Client: The target is an HPt domain-containing protein from Vibrio: MYEIDESVFLLVTGTSYQSELGIRFRQIAVRTLRQISDGLVQDKESNKELAHKIKGIALSFGANEIARICLKLEQYDAVIRAHLGKEILSNISNALICLIDV

The starting nanobody, numbered sequentially along its chain, is: EVQLVESGGGVVQPGGSLRLSCAASGFKFPIYIMYWYRQAAGIERELIASIFRDGYTKYVDSVKGRFTISRDNSENTMYLQMNSLRAEDTGLYYCAAMAVEVTPSGRRILYDYWGQGTLVTVSS

In silico complex, binder last:
């Protein structure tokens, strides 16, 4: 089951989830995830590069299952069909956006 | 107890229009995102449109400009307006939703739900 943990956010970022700075971090994270989702159909970034970016966001929020999926997508990029990888990336991006909610 | 119920499917000629509805009931936690998926015979389900609680929307390229997703948060109902329908739009259309529980300890937990589908047939 996908989840995030506000206490991990505090530990990693040094700011609380509901603080002014915490809200700005969350706004930037959501904007980035939406840009990643929009970019999934473009030729400019690979699924591996996108998985790496999502992983960084996921780790900052304690989204350990999503981070594990991103790691697998990075490791197996050469053997995963590109369309399947895009579907997975889109799903986990949407899940993170919902969970972060700002 | 938690239900997503699709309606509005039917038979239509190419170039025609249909409006699908998805009514959500029994949810204990806020619904943050709702989706439409479709599945043609012998093919994997395809995510075609999504809408977030704040109104942000996304579409797969094959439906952009023809389909419009919308939601009424006061009734927990989502719609898909389908215009300029083509034979390749034929399939079973599913509603899905993501809801989020916020615990007292600050964990945020995602739950996802699926409807049973409504059939859309586009043929001359």
């Amino acid at each position: 089951m996908y989840e995030i943990d506000e206490s991990v956010f505090l530990l990693v970022t040094g700011t609380s989830y509901q603080s002014e700075l915490g809200i700005r971090f969350r706004q930037i994270a959501v904007r980035t995830l939406r840009q990643i989702s929009d970019g999934l159909v473009q030729d400019k970034e690979s699924n591996k590069e996108l998985a790496h970016k999502i992983k960084g966001i996921a780790l900052s929020f304690g989204a350990n299952e999503i981070a594990r999926i991103c790691l697998k997508l990075e490791q197996y990029d050469a053997v995963i069909r590109a369309h399947l990888g895009k579907e997975i990336l889109s799903n986990i991006s949407n899940a993170l956006i919902c969970l972060i909610d700002v | 107890e938690v239900q997503l119920v699709e309606s509005g499917g039917g038979v239509v000629q190419p170039g025609g229009s249909l409006r699908l509805s998805c009514a959500a009931s029994g949810f204990k936690f806020p619904i943050y995102i709702m989706y439409w998926y479709r599945q043609a015979a012998g093919i994997e389900r395809e995510l075609i449109a999504s809408i977030f609680r704040d109104g942000y929307t996304k579409y797969v390229d094959s439906v952009k400009g023809r389909f419009t997703i919308s939601r009424d948060n006061s009734e927990n109902t989502m719609y898909l307006q389908m215009n300029s329908l083509r034979a390749e739009d034929t399939g079973l259309y599913y509603c899905a939703a993501m809801a989020v529980e916020v615990t007292p300890s600050g964990r945020r937990i995602l739950y996802d739900y699926w409807g049973q589908g409504t059939l859309v047939t586009v043929s001359s």

Consultant: Every structure and outcome here is a computed prediction, with no binding measurements behind it.

Client: Is the target predicted to be bound less tightly after the binder change Gly106Lys?

Consultant: Yes, far less tightly. Gly106, in CDR3, forms a backbone hydrogen bond with the target's Glu6, and the lysine variant cannot be placed reliably. The loop may need glycine's flexibility to make that bond.

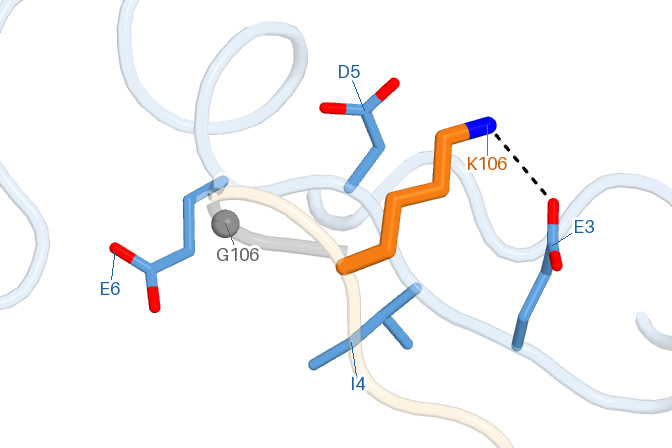
Gly106Lys near target residues Glu3 to Glu6, with the old residue gray, the new orange and the target blue. Here and below, any dashes link polar atoms that lie close in one sampled model; some don't hold up in repeat predictions, and the text doesn't count them.

Client: Is modelled binding preserved with Asp54Glu?

Consultant: Yes, essentially preserved. Either acid at this CDR2 position forms a salt bridge with the target's Arg34, so the extra length seems tolerated. Without a gain, the starting design remains the parent.

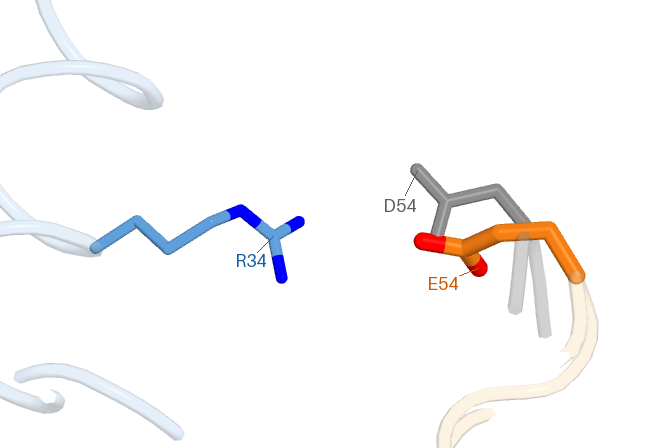
Asp54Glu beside the target's Arg34.

Client: Would you expect Phe52Tyr to help the binder engage?

Consultant: No, predicted engagement seems unaffected, and the parent stays. Phe52 in CDR2 rests against the target's Asn94 and Ile97. Tyrosine keeps the Ile97 contact and hydrogen-bonds to Asn94 instead, apparently an even trade.

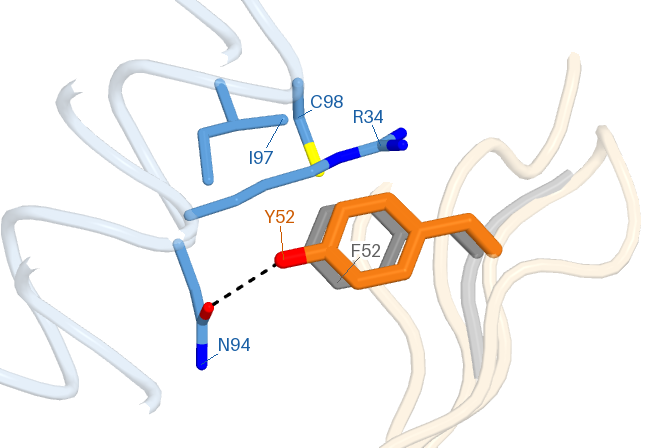
Phe52Tyr with the target's Arg34, Asn94, Ile97 and Cys98.

Client: Would Leu110Asp strengthen the predicted grip?

Consultant: No, it should weaken it greatly. Leu110 in CDR3 pairs its backbone with the target's Tyr2 and nestles against Tyr2, Ala95 and Leu99. With aspartate, no dependable complex emerges, probably because a charge is costly to bury among those hydrophobic groups.

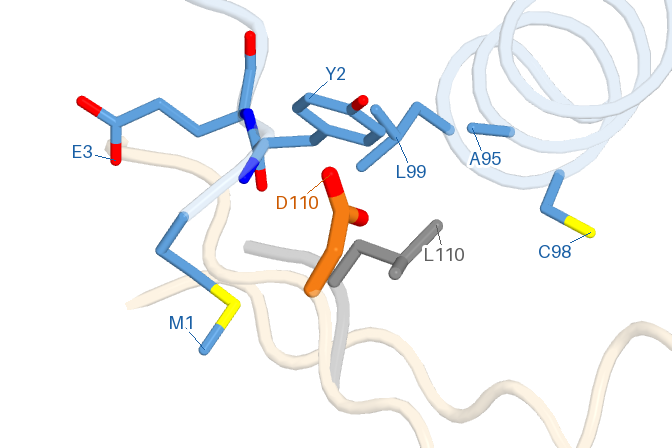
Leu110Asp laid onto the parent's pose, near the target's Tyr2, Ala95 and Leu99.

Client: Will Arg107Asp loosen the modelled binding?

Consultant: Yes, severely. Arg107 in CDR3 forms a salt bridge with the target's Glu3, whereas the variant's placement is uncertain. The target's Glu3, Asp5 and Glu6 make this stretch acidic, so it plausibly repels aspartate.

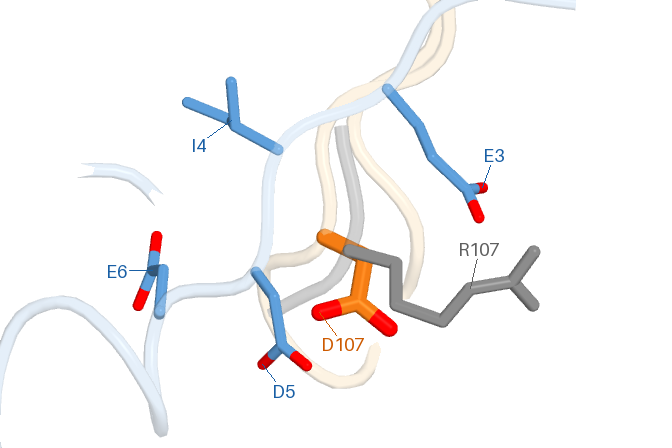
Arg107Asp alongside the target's Glu3, Ile4, Asp5 and Glu6.

Client: Does predicted binding hold up with Asp54Trp?

Consultant: No, it's reduced. The salt bridge to the target's Arg34 gives way to a glancing contact. The binder's Ile33, Phe52 and Lys58 also lose contacts, suggesting that the bulky ring disturbs its neighbors, and new CDR3 contacts don't appear to compensate.

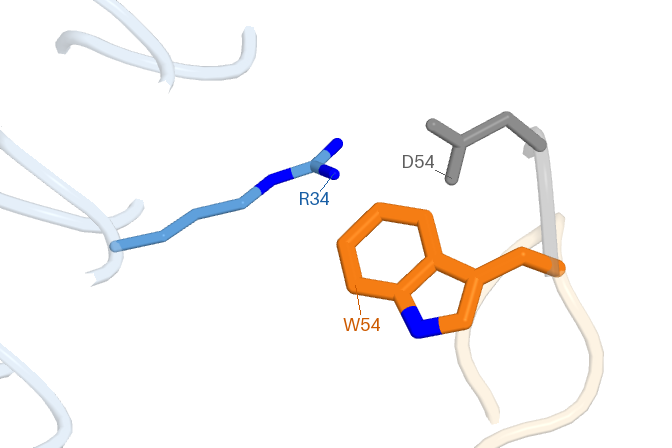
Asp54Trp next to the target's Arg34.

Client: Should Arg107Glu help engagement?

Consultant: No, it's expected to hinder it. The bridge to the target's Glu3 disappears, and glutamate sits near the target's similarly charged Asp5. The setback is smaller than with aspartate, perhaps because a longer side chain has more room to turn away.

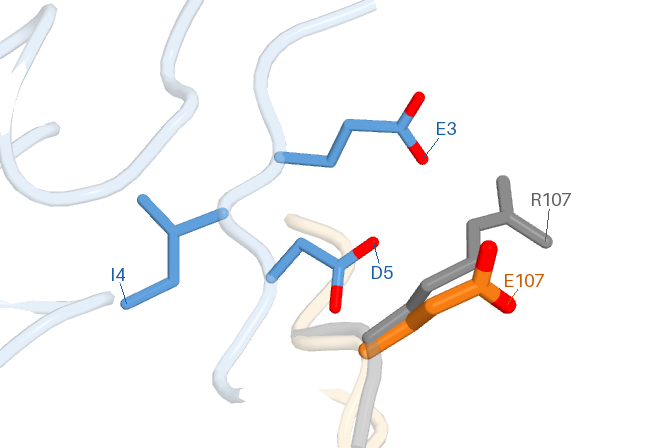
Arg107Glu with the target's Glu3, Ile4 and Asp5.

Client: Would Ile109Glu tighten the modelled hold?

Consultant: No, it's predicted to weaken it sharply. Ile109 in CDR3 lies against the target's Met1, and the variant finds no convincing fit. Glutamate probably sacrifices hydrophobic contact while adding negative charge near the target's Glu3.

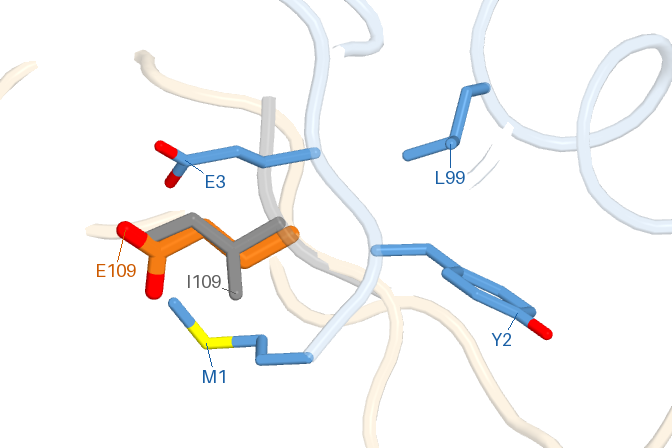
Ile109Glu near the target's Met1, Tyr2, Glu3 and Leu99.

Client: Do you expect looser binding after Lys58Asn?

Consultant: No, tighter binding is predicted, and this becomes the parent. Lys58 in CDR2 both leans on and hydrogen-bonds to the target's Ser37, while asparagine keeps only the hydrogen bond. A shorter side chain may be easier to hold in place, but the contacts don't explain the gain.

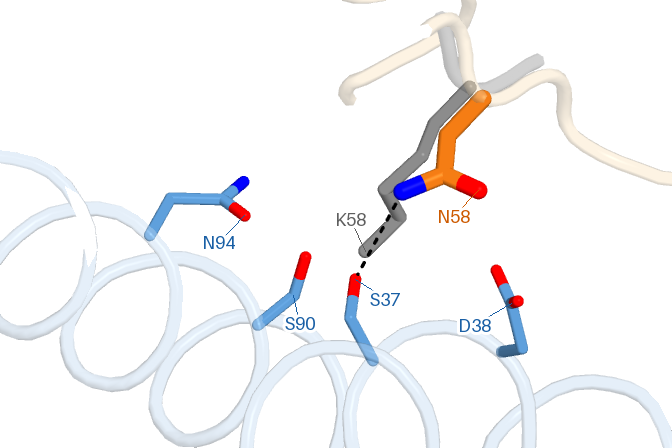
Lys58Asn with the target's Ser37, Asp38, Ser90 and Asn94.

Client: Is computed binding preserved when that new parent takes Asp54Lys?

Consultant: No, it drops. Lysine reaches the backbone of the target's Val102, and the binder's Tyr32 gains a hydrogen bond to the target's Asp101, but the Arg34 salt bridge is gone. Together with glutamate and tryptophan, this suggests that position 54 needs negative charge.

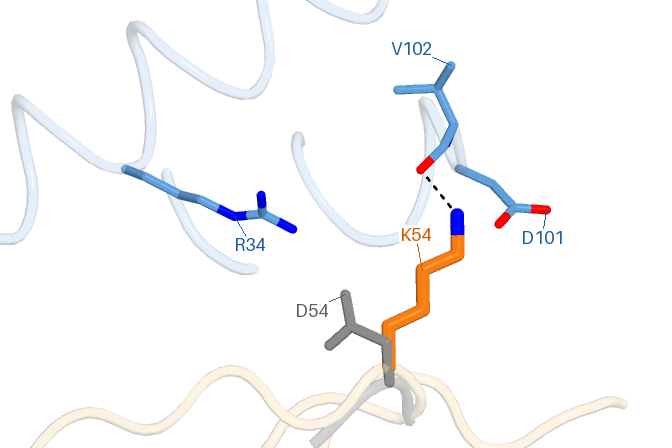
Asp54Lys with the target's Arg34, Asp101 and Val102.

Client: Would you expect Arg107Asn to help?

Consultant: No, it should hinder engagement in the model. Asparagine gives up the bridge to the target's Glu3 and only brushes Ile4 and Asp5, while the binder's Gly106 loses its backbone bond to Glu6. Since a neutral residue also suffers, arginine's positive charge probably contributes.

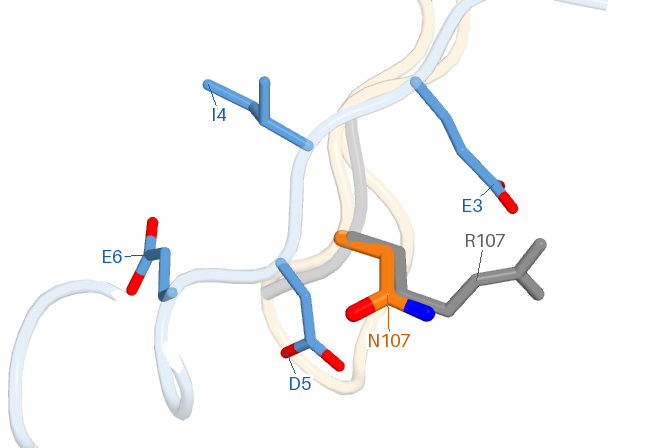
Arg107Asn beside target residues Glu3 to Glu6.

Client: Would Ile33Gly strengthen the computed grip?

Consultant: No, a much weaker grip is predicted. Ile33 in CDR1 sits against the target's Asn94 and Cys98, whereas glycine hardly reaches Cys98. The binder shifts, and CDR3 loses contacts with the target's Glu3, Glu6 and Leu99, so this side chain may help seat the whole interface.

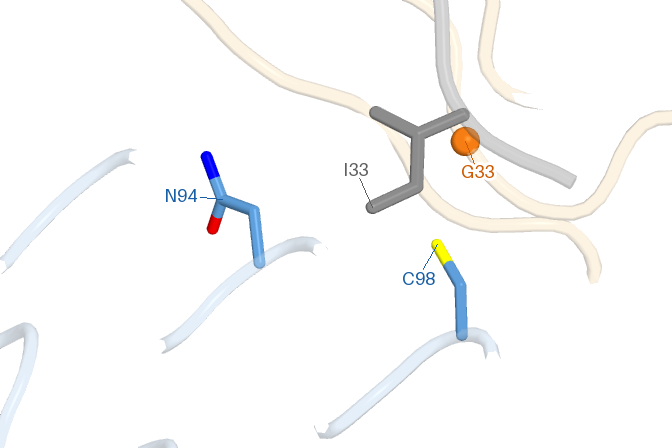
Ile33Gly facing the target's Asn94 and Cys98.

Client: Will the target be held less tightly in the model after Arg108Leu?

Consultant: Yes, far less tightly. Arg108 in CDR3 pairs its backbone with the target's Ile4, lies against Ile4, Tyr17, Leu99 and Val102, and bridges to Glu6, despite the target's positive Arg26 nearby. Leucine yields no trustworthy arrangement, presumably because it lacks both the reach and the charge.

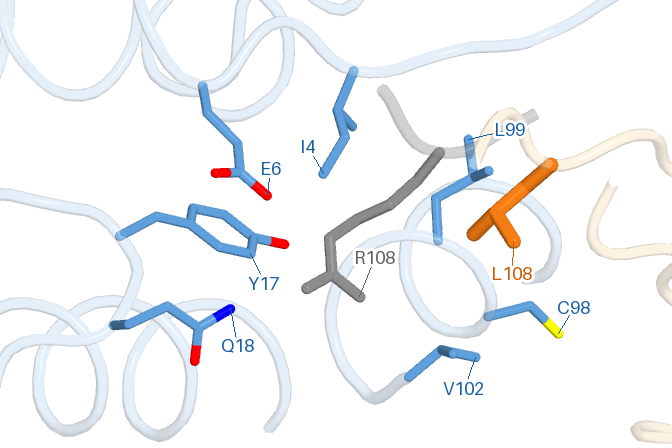
Arg108Leu among the target's Ile4, Glu6, Tyr17, Leu99 and Val102.

Client: Is predicted binding preserved with Ile33Thr?

Consultant: Yes, essentially, so the parent stays. Threonine gives up isoleucine's packing on the target's Asn94 and Cys98, merely grazing the latter. Lost packing alone therefore seems insufficient to explain the glycine round, where added backbone flexibility may have mattered.

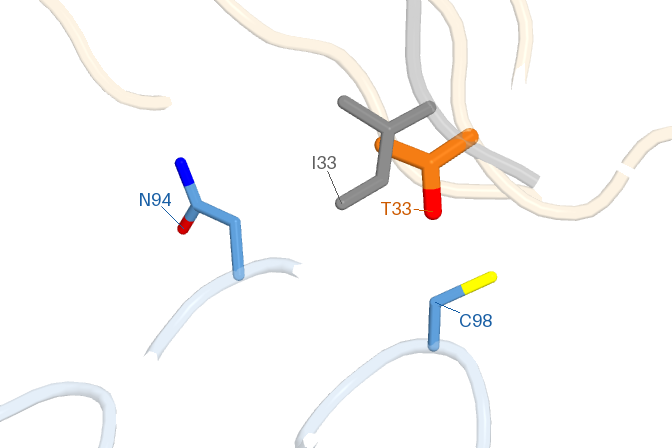
Ile33Thr beside the target's Asn94 and Cys98.

Client: Should Tyr32Arg help the binder engage?

Consultant: Yes, it's predicted to help, and it joins Lys58Asn in the parent. Tyr32 in CDR1 touches the target's Cys98 and Val102. Arginine keeps the Cys98 contact and adds a salt bridge to the target's Asp101, the likely source of the gain. The binder's Arg108 also picks up a hydrogen bond to the target's Leu99 backbone.

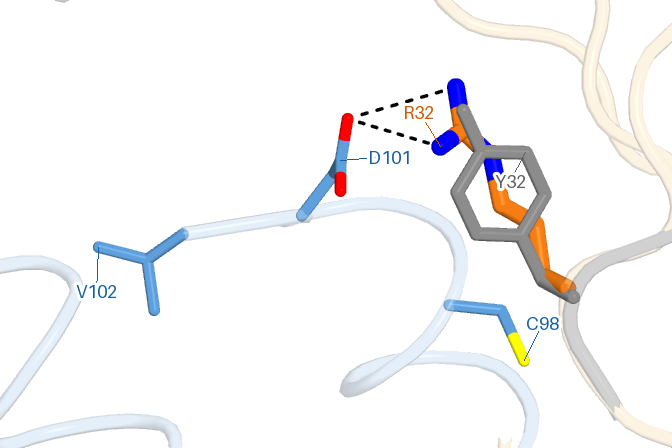
Tyr32Arg with the target's Cys98, Asp101 and Val102.

Client: Would Ile33Met strengthen that parent's modelled grip?

Consultant: Yes, stronger binding is predicted, and the change is kept. Methionine meets the same target residues as isoleucine, Asn94 and Cys98. Its flexible, unbranched chain may fit the helix surface better, though the contacts alone don't show why.

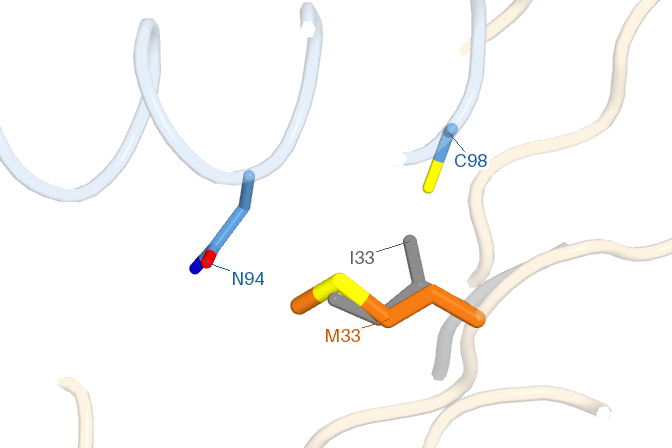
Ile33Met against the target's Asn94 and Cys98.

Client: Is binding expected to loosen after Tyr59Arg?

Consultant: No, it's predicted to be about equally tight, and the change isn't kept. Tyr59 in CDR2 only skims the target's Val41, and arginine finds no lasting partner, so this position seems peripheral.

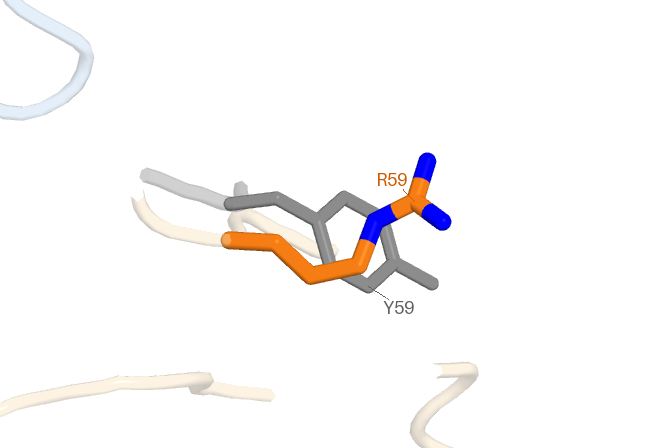
Tyr59Arg, with no target residue close enough to draw.

Client: Which design comes out best overall?

Consultant: The one carrying Tyr32Arg, Ile33Met and Lys58Asn. Its interface is confidently modelled, and it's predicted to bind far better than the start: EVQLVESGGGVVQPGGSLRLSCAASGFKFPIRMMYWYRQAAGIERELIASIFRDGYTNYVDSVKGRFTISRDNSENTMYLQMNSLRAEDTGLYYCAAMAVEVTPSGRRILYDYWGQGTLVTVSS

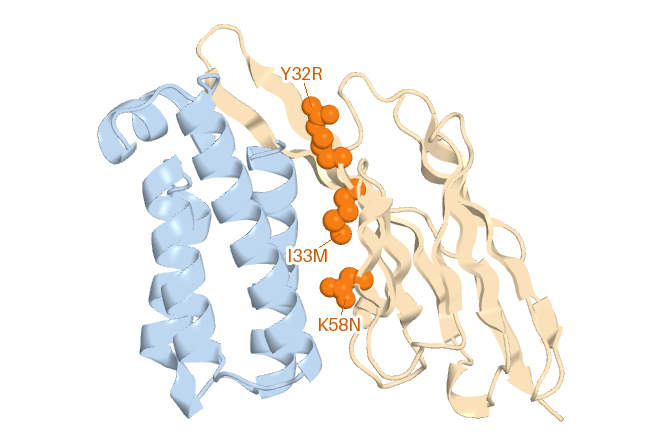
The whole final complex, with the target pale blue, the binder pale orange and the changed side chains as orange spheres.

Client: So what does this target want from a binder?

Consultant: The predictions favor a CDR3 that runs along the target's N-terminal strand, with binder residues 106, 108 and 110 bonding to its backbone. They prefer glycine at 106, arginines at 107 and 108 for the target's Glu3 and Glu6, and hydrophobic side chains at 109 and 110.

Against the target's helix from Asn94 to Leu99, they favor nonpolar packing from the binder's Met33 and an aromatic ring at 52, alongside Met98 and Val100, which no round varies. Around that patch, they prefer arginine at 32 for the target's Asp101 and an acid at 54 for its Arg34. Asparagine is favored over lysine at 58, although it shows no steady contact in the final complex.

They argue against acids at 107, 109 or 110, lysine at 106, leucine at 108, glycine at 33, and giving up the salt bridge at 54 or 107.